# Ranking minibinder variants against PduM

The target was the microcompartment protein PduM from Veillonella, possibly a single domain of it: MDALVKLVLERLEKRMTSTATFMVTECNSYDEHILLQNQLISFSGIDYGHIRELMGDTLVPWVTYLHRALAYDCEVTIRLAVPVTSLMNPSVILDWPIKFLDKFGRPIYASHQAWITASFVRSCESQSIIVIYRGQRFTMAARDEIERLGITIIEGNEKYASR

The starting design was a 92-residue minibinder: MNRADLEVLRDILRHALRFMENAGEAPSFREVAEAFERAVETGSAGALEDFVDALAVALQEHAGYPPPTPAERRYLRRIAGTLVEVVRALRA

This is the structural model for those sequences.
């Protein structure tokens, strides 16, 4: 294999396990070099004002940087600085290819299913959070798994739309 | 990155090097070579996008790839960007 090809493959392999973390308030500019060297990009210090900026796709520096990270095929994580409340609607989780964490680092999950199954709940980490639409339901088996895994349920403000 | 993706990654890199090594054989090869050199020289995001565009065209015309979907373009950008960075480091 060409020596250059080997070096590129090695760099890409190292990138797969590298993480860069940014406080959202410090995202005034970005460095493409960081996005090429790090597969995992984390934005911290996120409050619900920032969530509104993200949902509105507002042209502000940190949202721009997030779009650039996605353009470089990075895995993007957002970490809240505030508790998970009904303001964290499932649509936030479902509309973006992003991992959301609460202020303690617990993953926040959501589902498109009208009836959330045990299979979905088993795919979630223990002690994590599931945000649901109003009217979304859990099967009996799913409720058992929620209790077993110690998962917290937060009902958001949005009503489930049947599809 | 899974192992299936390594075959595609290697293939794209080999084609990119072939296009640049044989820049005189086709206009699209020359465009790849020129865009690559600008990206290496400048290190700019705009120059990288030009290289990605040129590479996608040459892959379509001479390597049997379809036009990339948005997801495939992001993948191509990562490969192309890493190639540029490796060469910039080697020339530093």
């Amino acid at each position: 294999m060409d020596a250059l090809v080997k070096l590129v493959l090695e760099r890409l392999e190292k990138r797969m396990t590298s993480t860069a973390t940014f406080m959202v308030t410090e995202c005034n500019s970005y460095d493409e070099h960081i996005l090429l060297q790090n597969q995992l990009i984390s934005f911290s210090g996120i409050d619900y004002g920032h969530i509104r900026e993200l949902m509105g796709d507002t042209l502000v520096p940190w949202v721009t940087y997030l779009h650039r990270a996605l353009a470089y095929d990075c895995e993007v994580t957002i970490r809240l600085a505030v508790p998970v409340t009904s303001l964290m609607n499932p649509s936030v989780i479902l509309d973006w290819p992003i991992k959301f964490l609460d202020k303690f680092g617990r993953p926040i999950y959501a589902s498109h299913q009208a009836w959330i199954t045990a299979s979905f709940v088993r795919s979630c980490e223990s002690q994590s959070i599931i945000v649901i639409y109003r009217g979304q339901r859990f099967t009996m088996a799913a409720r058992d798994e929620i209790e077993r895994l110690g998962i917290t349920i937060i009902e958001g403000n949005e009503k489930y739309a049947s599809r | 990155m899974n192992r299936a993706d390594l075959e595609v990654l290697r293939d794209i890199l080999r084609h990119a090097l072939r296009f640049m090594e044989n820049a005189g054989e086709a206009p699209s090869f020359r465009e790849v070579a020129e865009a690559f050199e600008r990206a290496v020289e400048t290190g700019s995001a705009g120059a990288l996008e030009d290289f990605v565009d040129a590479l996608a065209v040459a892959l379509q015309e001479h390597a049997g790839y379809p036009p990339p979907t948005p997801a495939e373009r992001r993948y191509l950008r990562r490969i192309a960007g890493t190639l540029v960075e490796v060469v910039r480091a080697l020339r530093a």

The site lay along the target's N-terminal helix, from L4 to M16, and extended to patches around target H33 and Y72. The binder met it mainly with helices 1 and 4. All structures and outcomes were computed rather than measured, so every verdict on binding is a prediction. Each trial modified the best design so far, called the reference, and was compared with it. Swaps always name binder residues.

## Trial 1

The swaps were M1->E and T82->N. Binder M1 had rested on target M16, and T82 against target V8, R11 and L12. The variant ranked far worse and gave no reliable binding pose. Both swaps put more polar groups against largely nonpolar surface, so either could have been responsible.

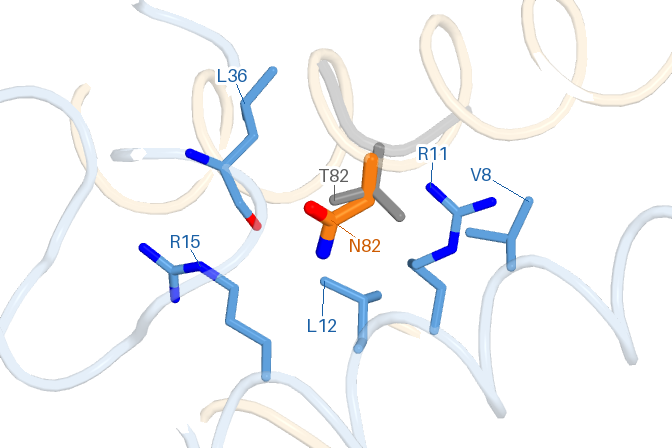
T82->N overlaid on the reference pose, with the old side chain gray, the new one orange, and target V8, R11 and L12 blue. In every panel, a dashed line is a polar contact in that particular model; the discussion ignores those that don't recur across predictions.

## Trial 2

Y75->H was paired with L83->Y. Binder Y75 had grazed target D73, while L83 lay against target L4 and V8. Predicted affinity was much lower, and the binder's placement became uncertain. Tyrosine may have been too bulky for the leucine's space, although the histidine could also have contributed.

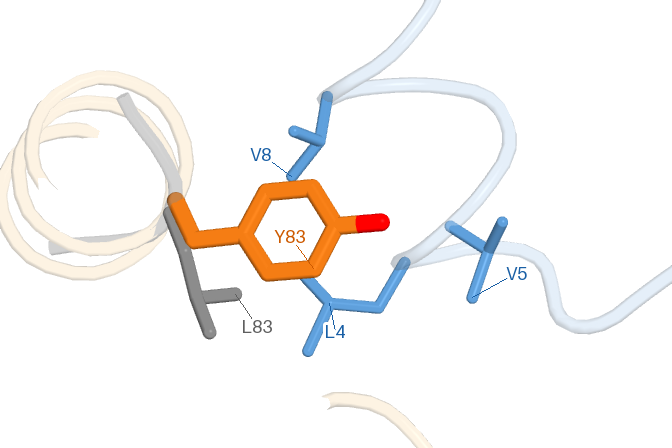
L83->Y overlaid on the reference pose near target L4, V5 and V8.

## Trial 3

L90->M replaced a leucine that leaned on target L7. The ranking hardly moved, and the reference was retained. The methionine only brushed target L4, suggesting that the original contact mattered little.

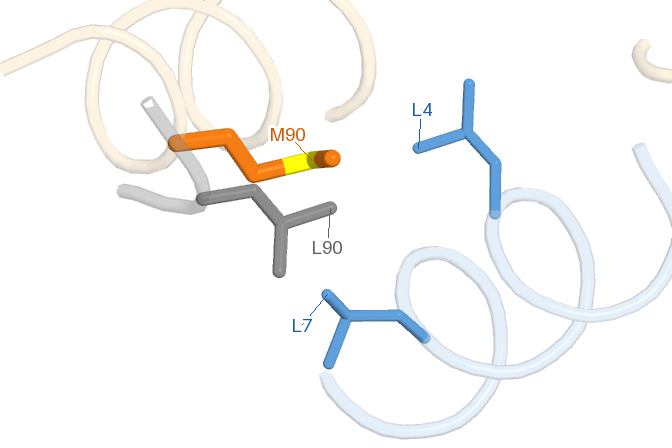
L90->M beside target L4 and L7.

## Trial 4

This trial combined R77->Y and V86->L. Binder R77 had hydrogen-bonded to the backbone of target A71 and lain against A71 and Y72; binder V86 sat among target L7, V8 and R11. The pair underperformed in silico, with no dependable pose. Leucine may have crowded a snug site, but its effect could not be separated from the tyrosine's.

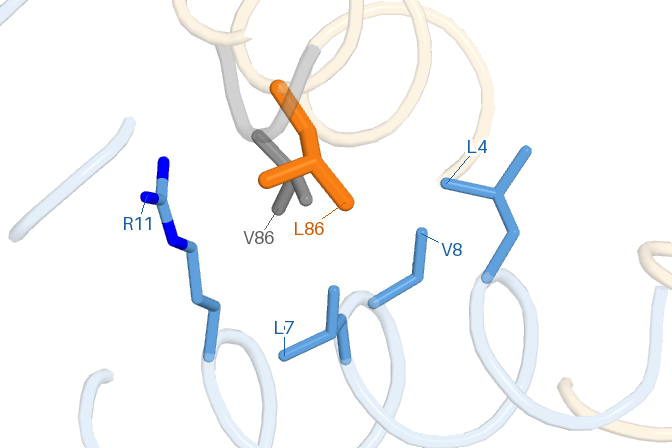
V86->L among target L4, L7, V8 and R11.

## Trial 5

V87->A shortened a side chain that touched target L4. Predicted affinity was lower, and the new contacts could not be assigned. Alanine probably left part of the target leucine uncovered.

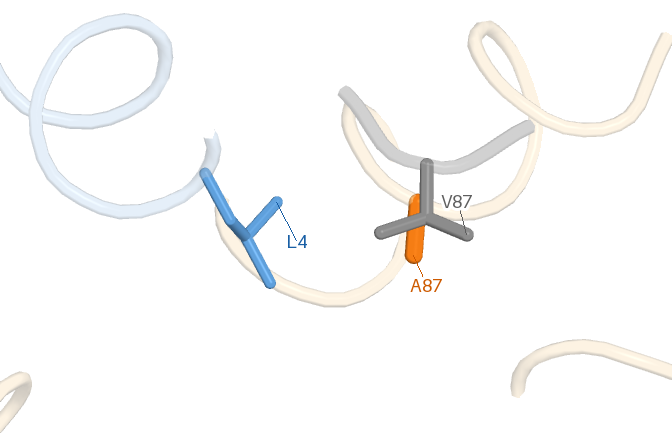
V87->A next to target L4.

## Trial 6

V86->E changed the valine facing target L7, V8 and R11. This variant ranked far worse and lacked a trustworthy pose. Burying a carboxylate among nonpolar side chains likely cost more than any attraction to target R11 could repay.

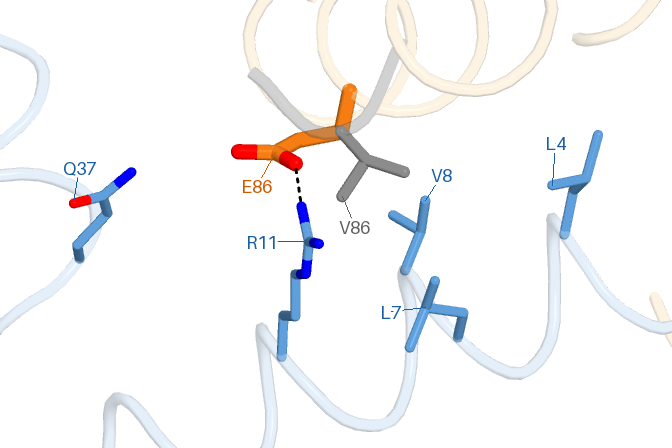
V86->E with target L7, V8, R11 and Q37.

## Trial 7

R10->Q accompanied E49->V. Binder R10 had no consistent target partner, and E49, on helix 3, only skimmed target R68. Predicted affinity fell steeply, leaving the pose unresolved. Such sparse contacts did not explain the loss.

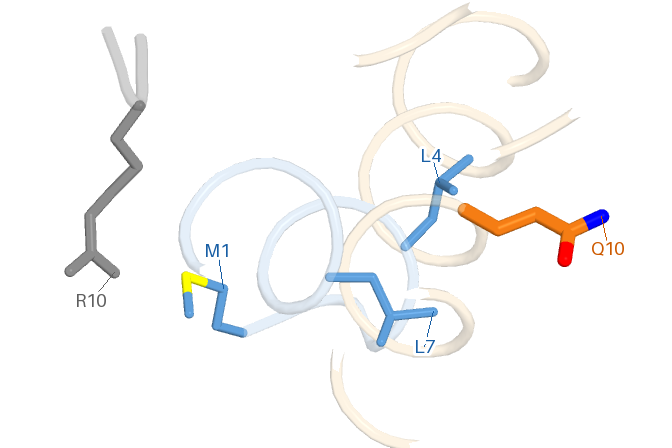
R10->Q overlaid on the reference pose, with target M1, L4 and L7.

## Trial 8

L9->V and R77->L were made together. Binder L9 had touched target L9 and L12, while R77 engaged target A71 and Y72. The variant ranked about level with the reference, which stayed in place.

The valine reached only target L9, a residue that binder L13 no longer pressed against. Binder L77 kept the arginine's packing without its hydrogen bond, and binder E49 gained a salt bridge to target R68. Gains and losses may have cancelled.

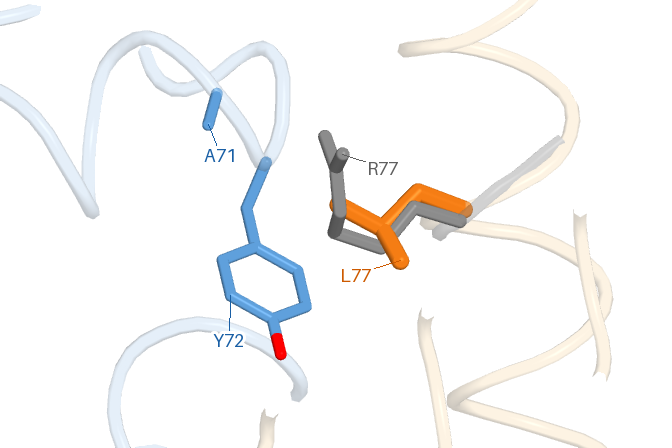
R77->L against target A71 and Y72.

## Trial 9

The swaps were R78->D and E85->L. Binder R78 had lain against target L12 and the like-charged R15, hydrogen-bonded to Q39 and formed a salt bridge with D73. Binder E85 had hydrogen-bonded to target H33 and touched L36.

The variant underperformed badly in silico, and no credible pose emerged. Aspartate may have repelled target D73, while the leucine side chain could not supply a hydrogen bond.

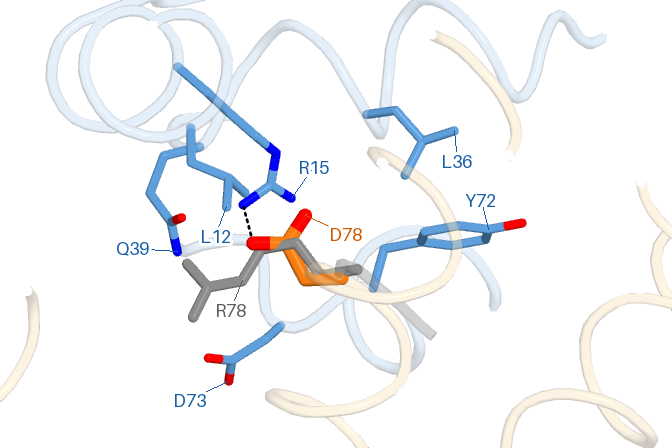
R78->D near target L12, R15, Q39 and D73.

## Trial 10

V8->D and E31->R altered binder helices 1 and 2 at positions without lasting target contacts. Predicted affinity was much lower, with no secure placement. The interface offered no explanation, though a disturbed binder fold was one possibility.

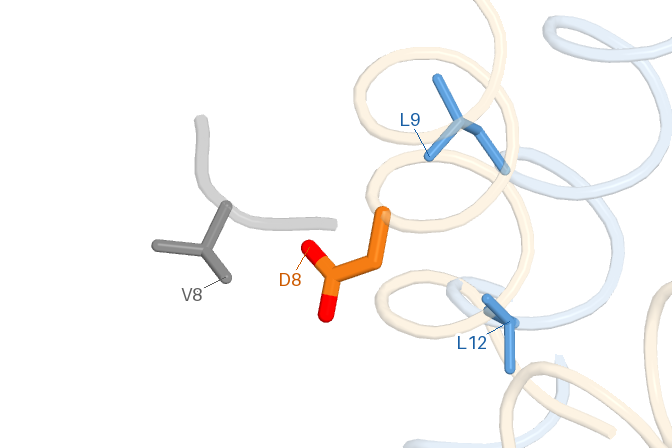
Binder V8->D overlaid on the reference pose near target L9 and L12.

## Trial 11

R74->Y was combined with R78->K. Binder R74 had rested on target A71, and R78 reached target L12, R15, Q39 and D73. The combination ranked worse, and its pose was doubtful. Lysine kept the positive charge but perhaps not arginine's polar contacts; the tyrosine could equally have been at fault.

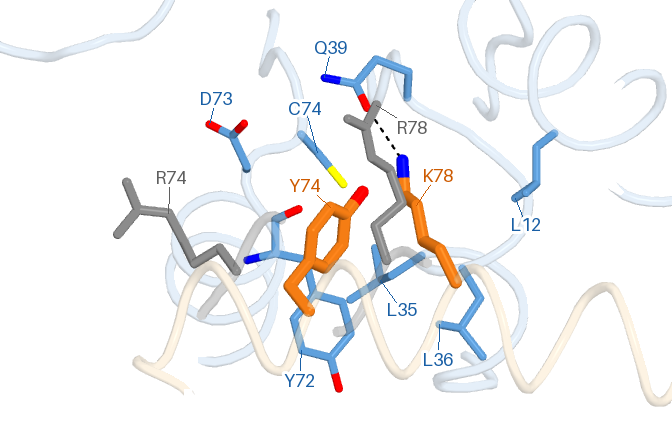
R78->K and R74->Y with target L12, Q39, Y72 and D73.

## Trial 12

E85->P replaced the glutamate that met target H33 and L36. It underperformed in silico, yielding no reliable contacts. Proline cannot make glutamate's side-chain hydrogen bond and probably also strained helix 4.

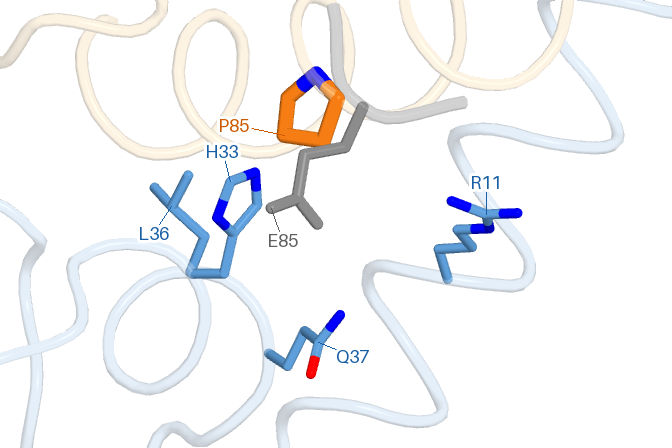
E85->P near target H33, L36 and Q37.

## Trial 13

R78->M came with A89->Q. Binder R78 had bonded to target Q39 and D73 while lying against L12 and R15; binder A89 scarcely reached target R11. The variant ranked far better and became the reference.

Methionine kept the packing against target L12 and R15 but gave up the polar bonds, and glutamine hydrogen-bonded to target R11. Binder L83 lost its contact with target V8. Relief of charge repulsion near target R15, the added hydrogen bond, or both could explain the gain.

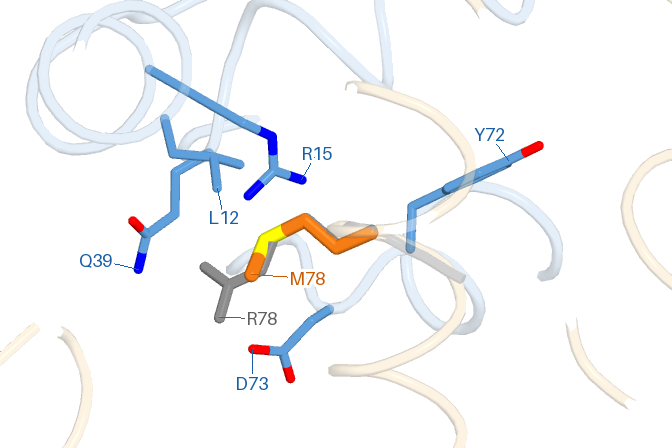
R78->M among target L12, R15, Q39 and D73.

## Trial 14

L48->M changed a helix 3 leucine that lay against target Y72. Predicted affinity was essentially unchanged, and the swap was not kept. Methionine made only glancing contact with that tyrosine, so close packing here seemed dispensable.

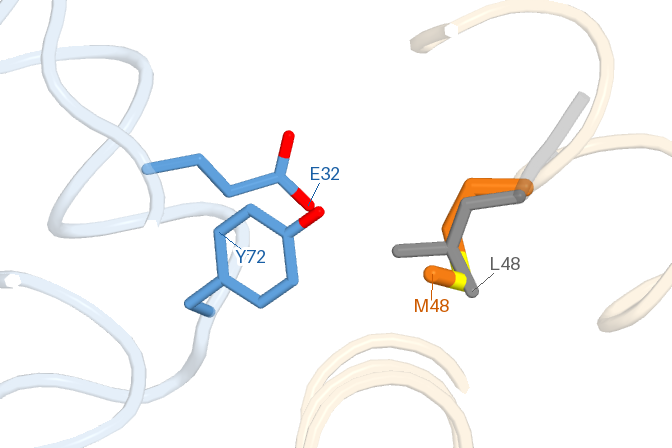
L48->M beside target E32 and Y72.

## Trial 15

L9->A and M78->V shortened two side chains that touched target L12; binder M78 also met target R15. This pair outperformed the reference in silico and was carried forward.

Alanine only grazed target L9 and L12, while valine settled against target R15 and Y72. Binder M1, L6 and L83 gained contacts with target L12, M16 and V8, respectively, although binder E85 parted from target L36. Smaller side chains may have let the helices seat differently, but neither swap was tested alone.

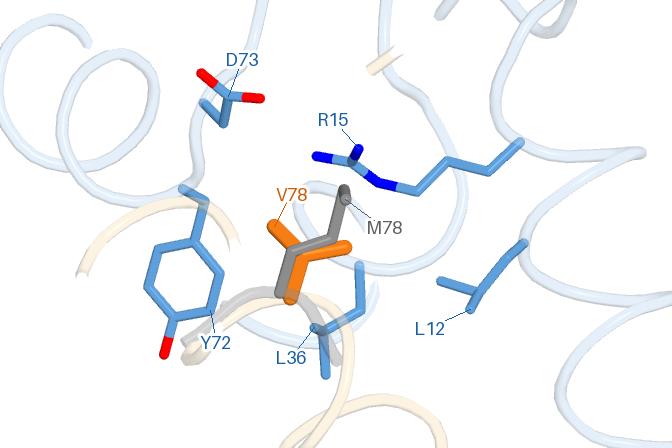
M78->V with target L12, R15 and Y72.

## Trial 16

A45->N was paired with R77->Y. Binder A45 had touched target E32, and R77 still met target Y72 and the A71 backbone. The design ranked worse.

Asparagine hydrogen-bonded to target E32, and tyrosine to target R68 while still touching Y72. However, the contacts with target A71 vanished, as did binder L48's packing against target Y72. The new bonds apparently failed to compensate. As in trial 4, the tyrosine was suspect but was not isolated.

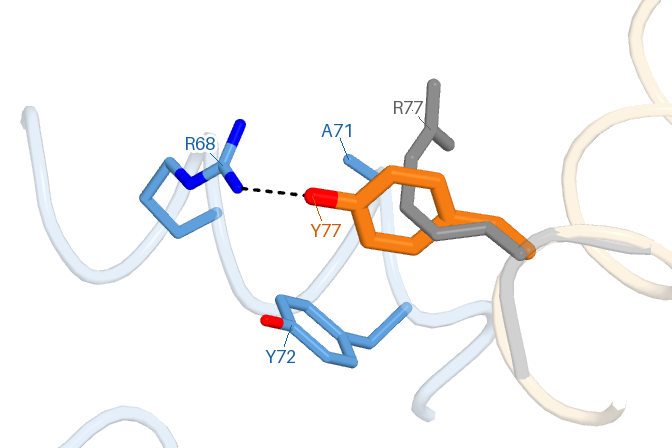
R77->Y near target R68, A71 and Y72.

## Trial 17

The swaps were A9->M and R14->A. Binder A9 had lightly touched target L9 and L12, and R14 had brushed target V5. Predicted affinity held roughly steady, so the reference stood.

Methionine reached target L12 and M16, whereas alanine had no regular partner. Binder L17 gained contact with target V5, and binder M1 lost target L12. Packing seemed to have been redistributed without net benefit.

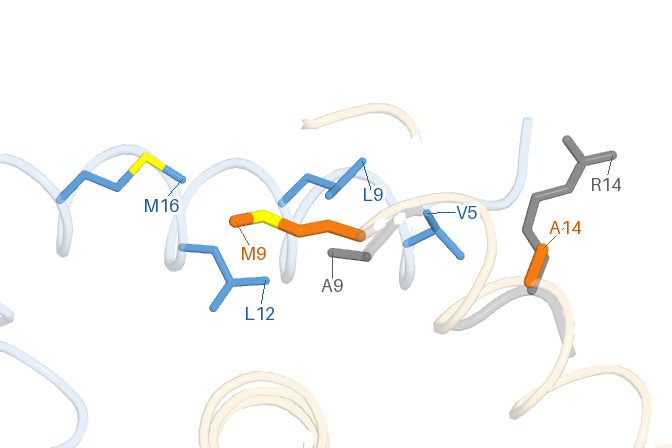
A9->M and R14->A with target V5, L9, L12 and M16.

## Trial 18

Y75->K replaced a tyrosine that had no persistent target contact in the reference. Predicted affinity was higher, and the swap was kept. Lysine lay against target D73. Their opposite charges plausibly helped, although no salt bridge was modelled.

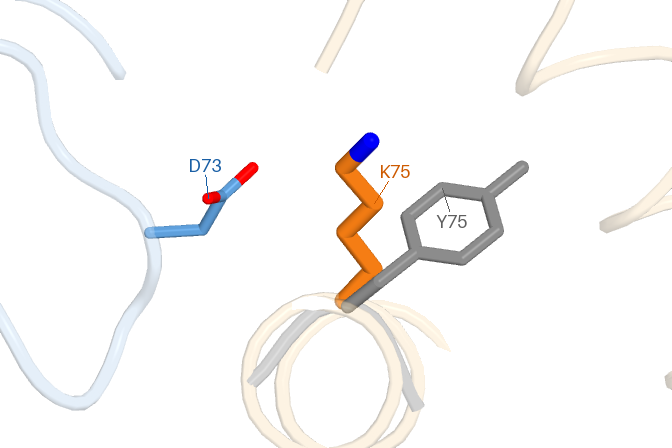
Y75->K beside target D73.

## The overall best design

The trial 18 design ranked best, far above the start, and carried L9->A, Y75->K, R78->V and A89->Q. Its interface was predicted with confidence.

Its sequence was: MNRADLEVARDILRHALRFMENAGEAPSFREVAEAFERAVETGSAGALEDFVDALAVALQEHAGYPPPTPAERRKLRVIAGTLVEVVRQLRA

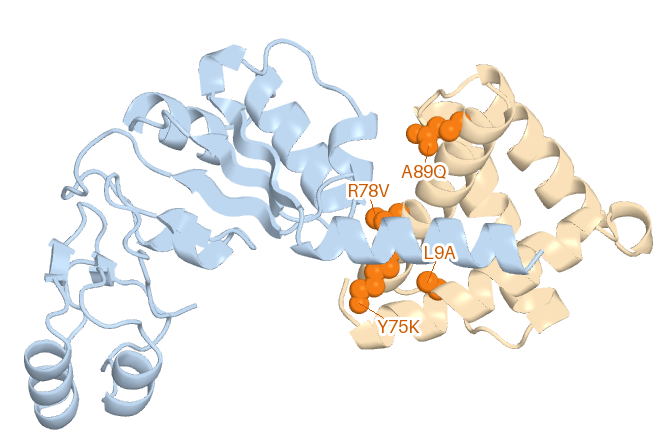
The final complex, with the target pale blue, the binder pale orange and side chains that differ from the start as orange spheres.

## What the predictions favored

The predictions favored compact, uncharged side chains against the target's N-terminal helix. Binder T82, L83, V86 and V87 covered target L4, L7, V8 and L12, supported by binder L13 and L17. Binder positions 9, 48 and 90 tolerated other nonpolar residues.

Around this core, the best-ranked designs had valine or methionine at binder position 78 beside target R15, together with glutamine at 89 for target R11. Lysine at 75 was favored near target D73. Binder E85 retained its hydrogen bond to target H33, and R77 its bond to the target A71 backbone, although leucine at 77 was tolerated in one pairing.

Single swaps argued against a negative charge at binder position 86, alanine at 87 and proline at 85. Paired swaps cautioned, less conclusively, against tyrosine at 77 or 83, asparagine at 82 and charged residues at 78.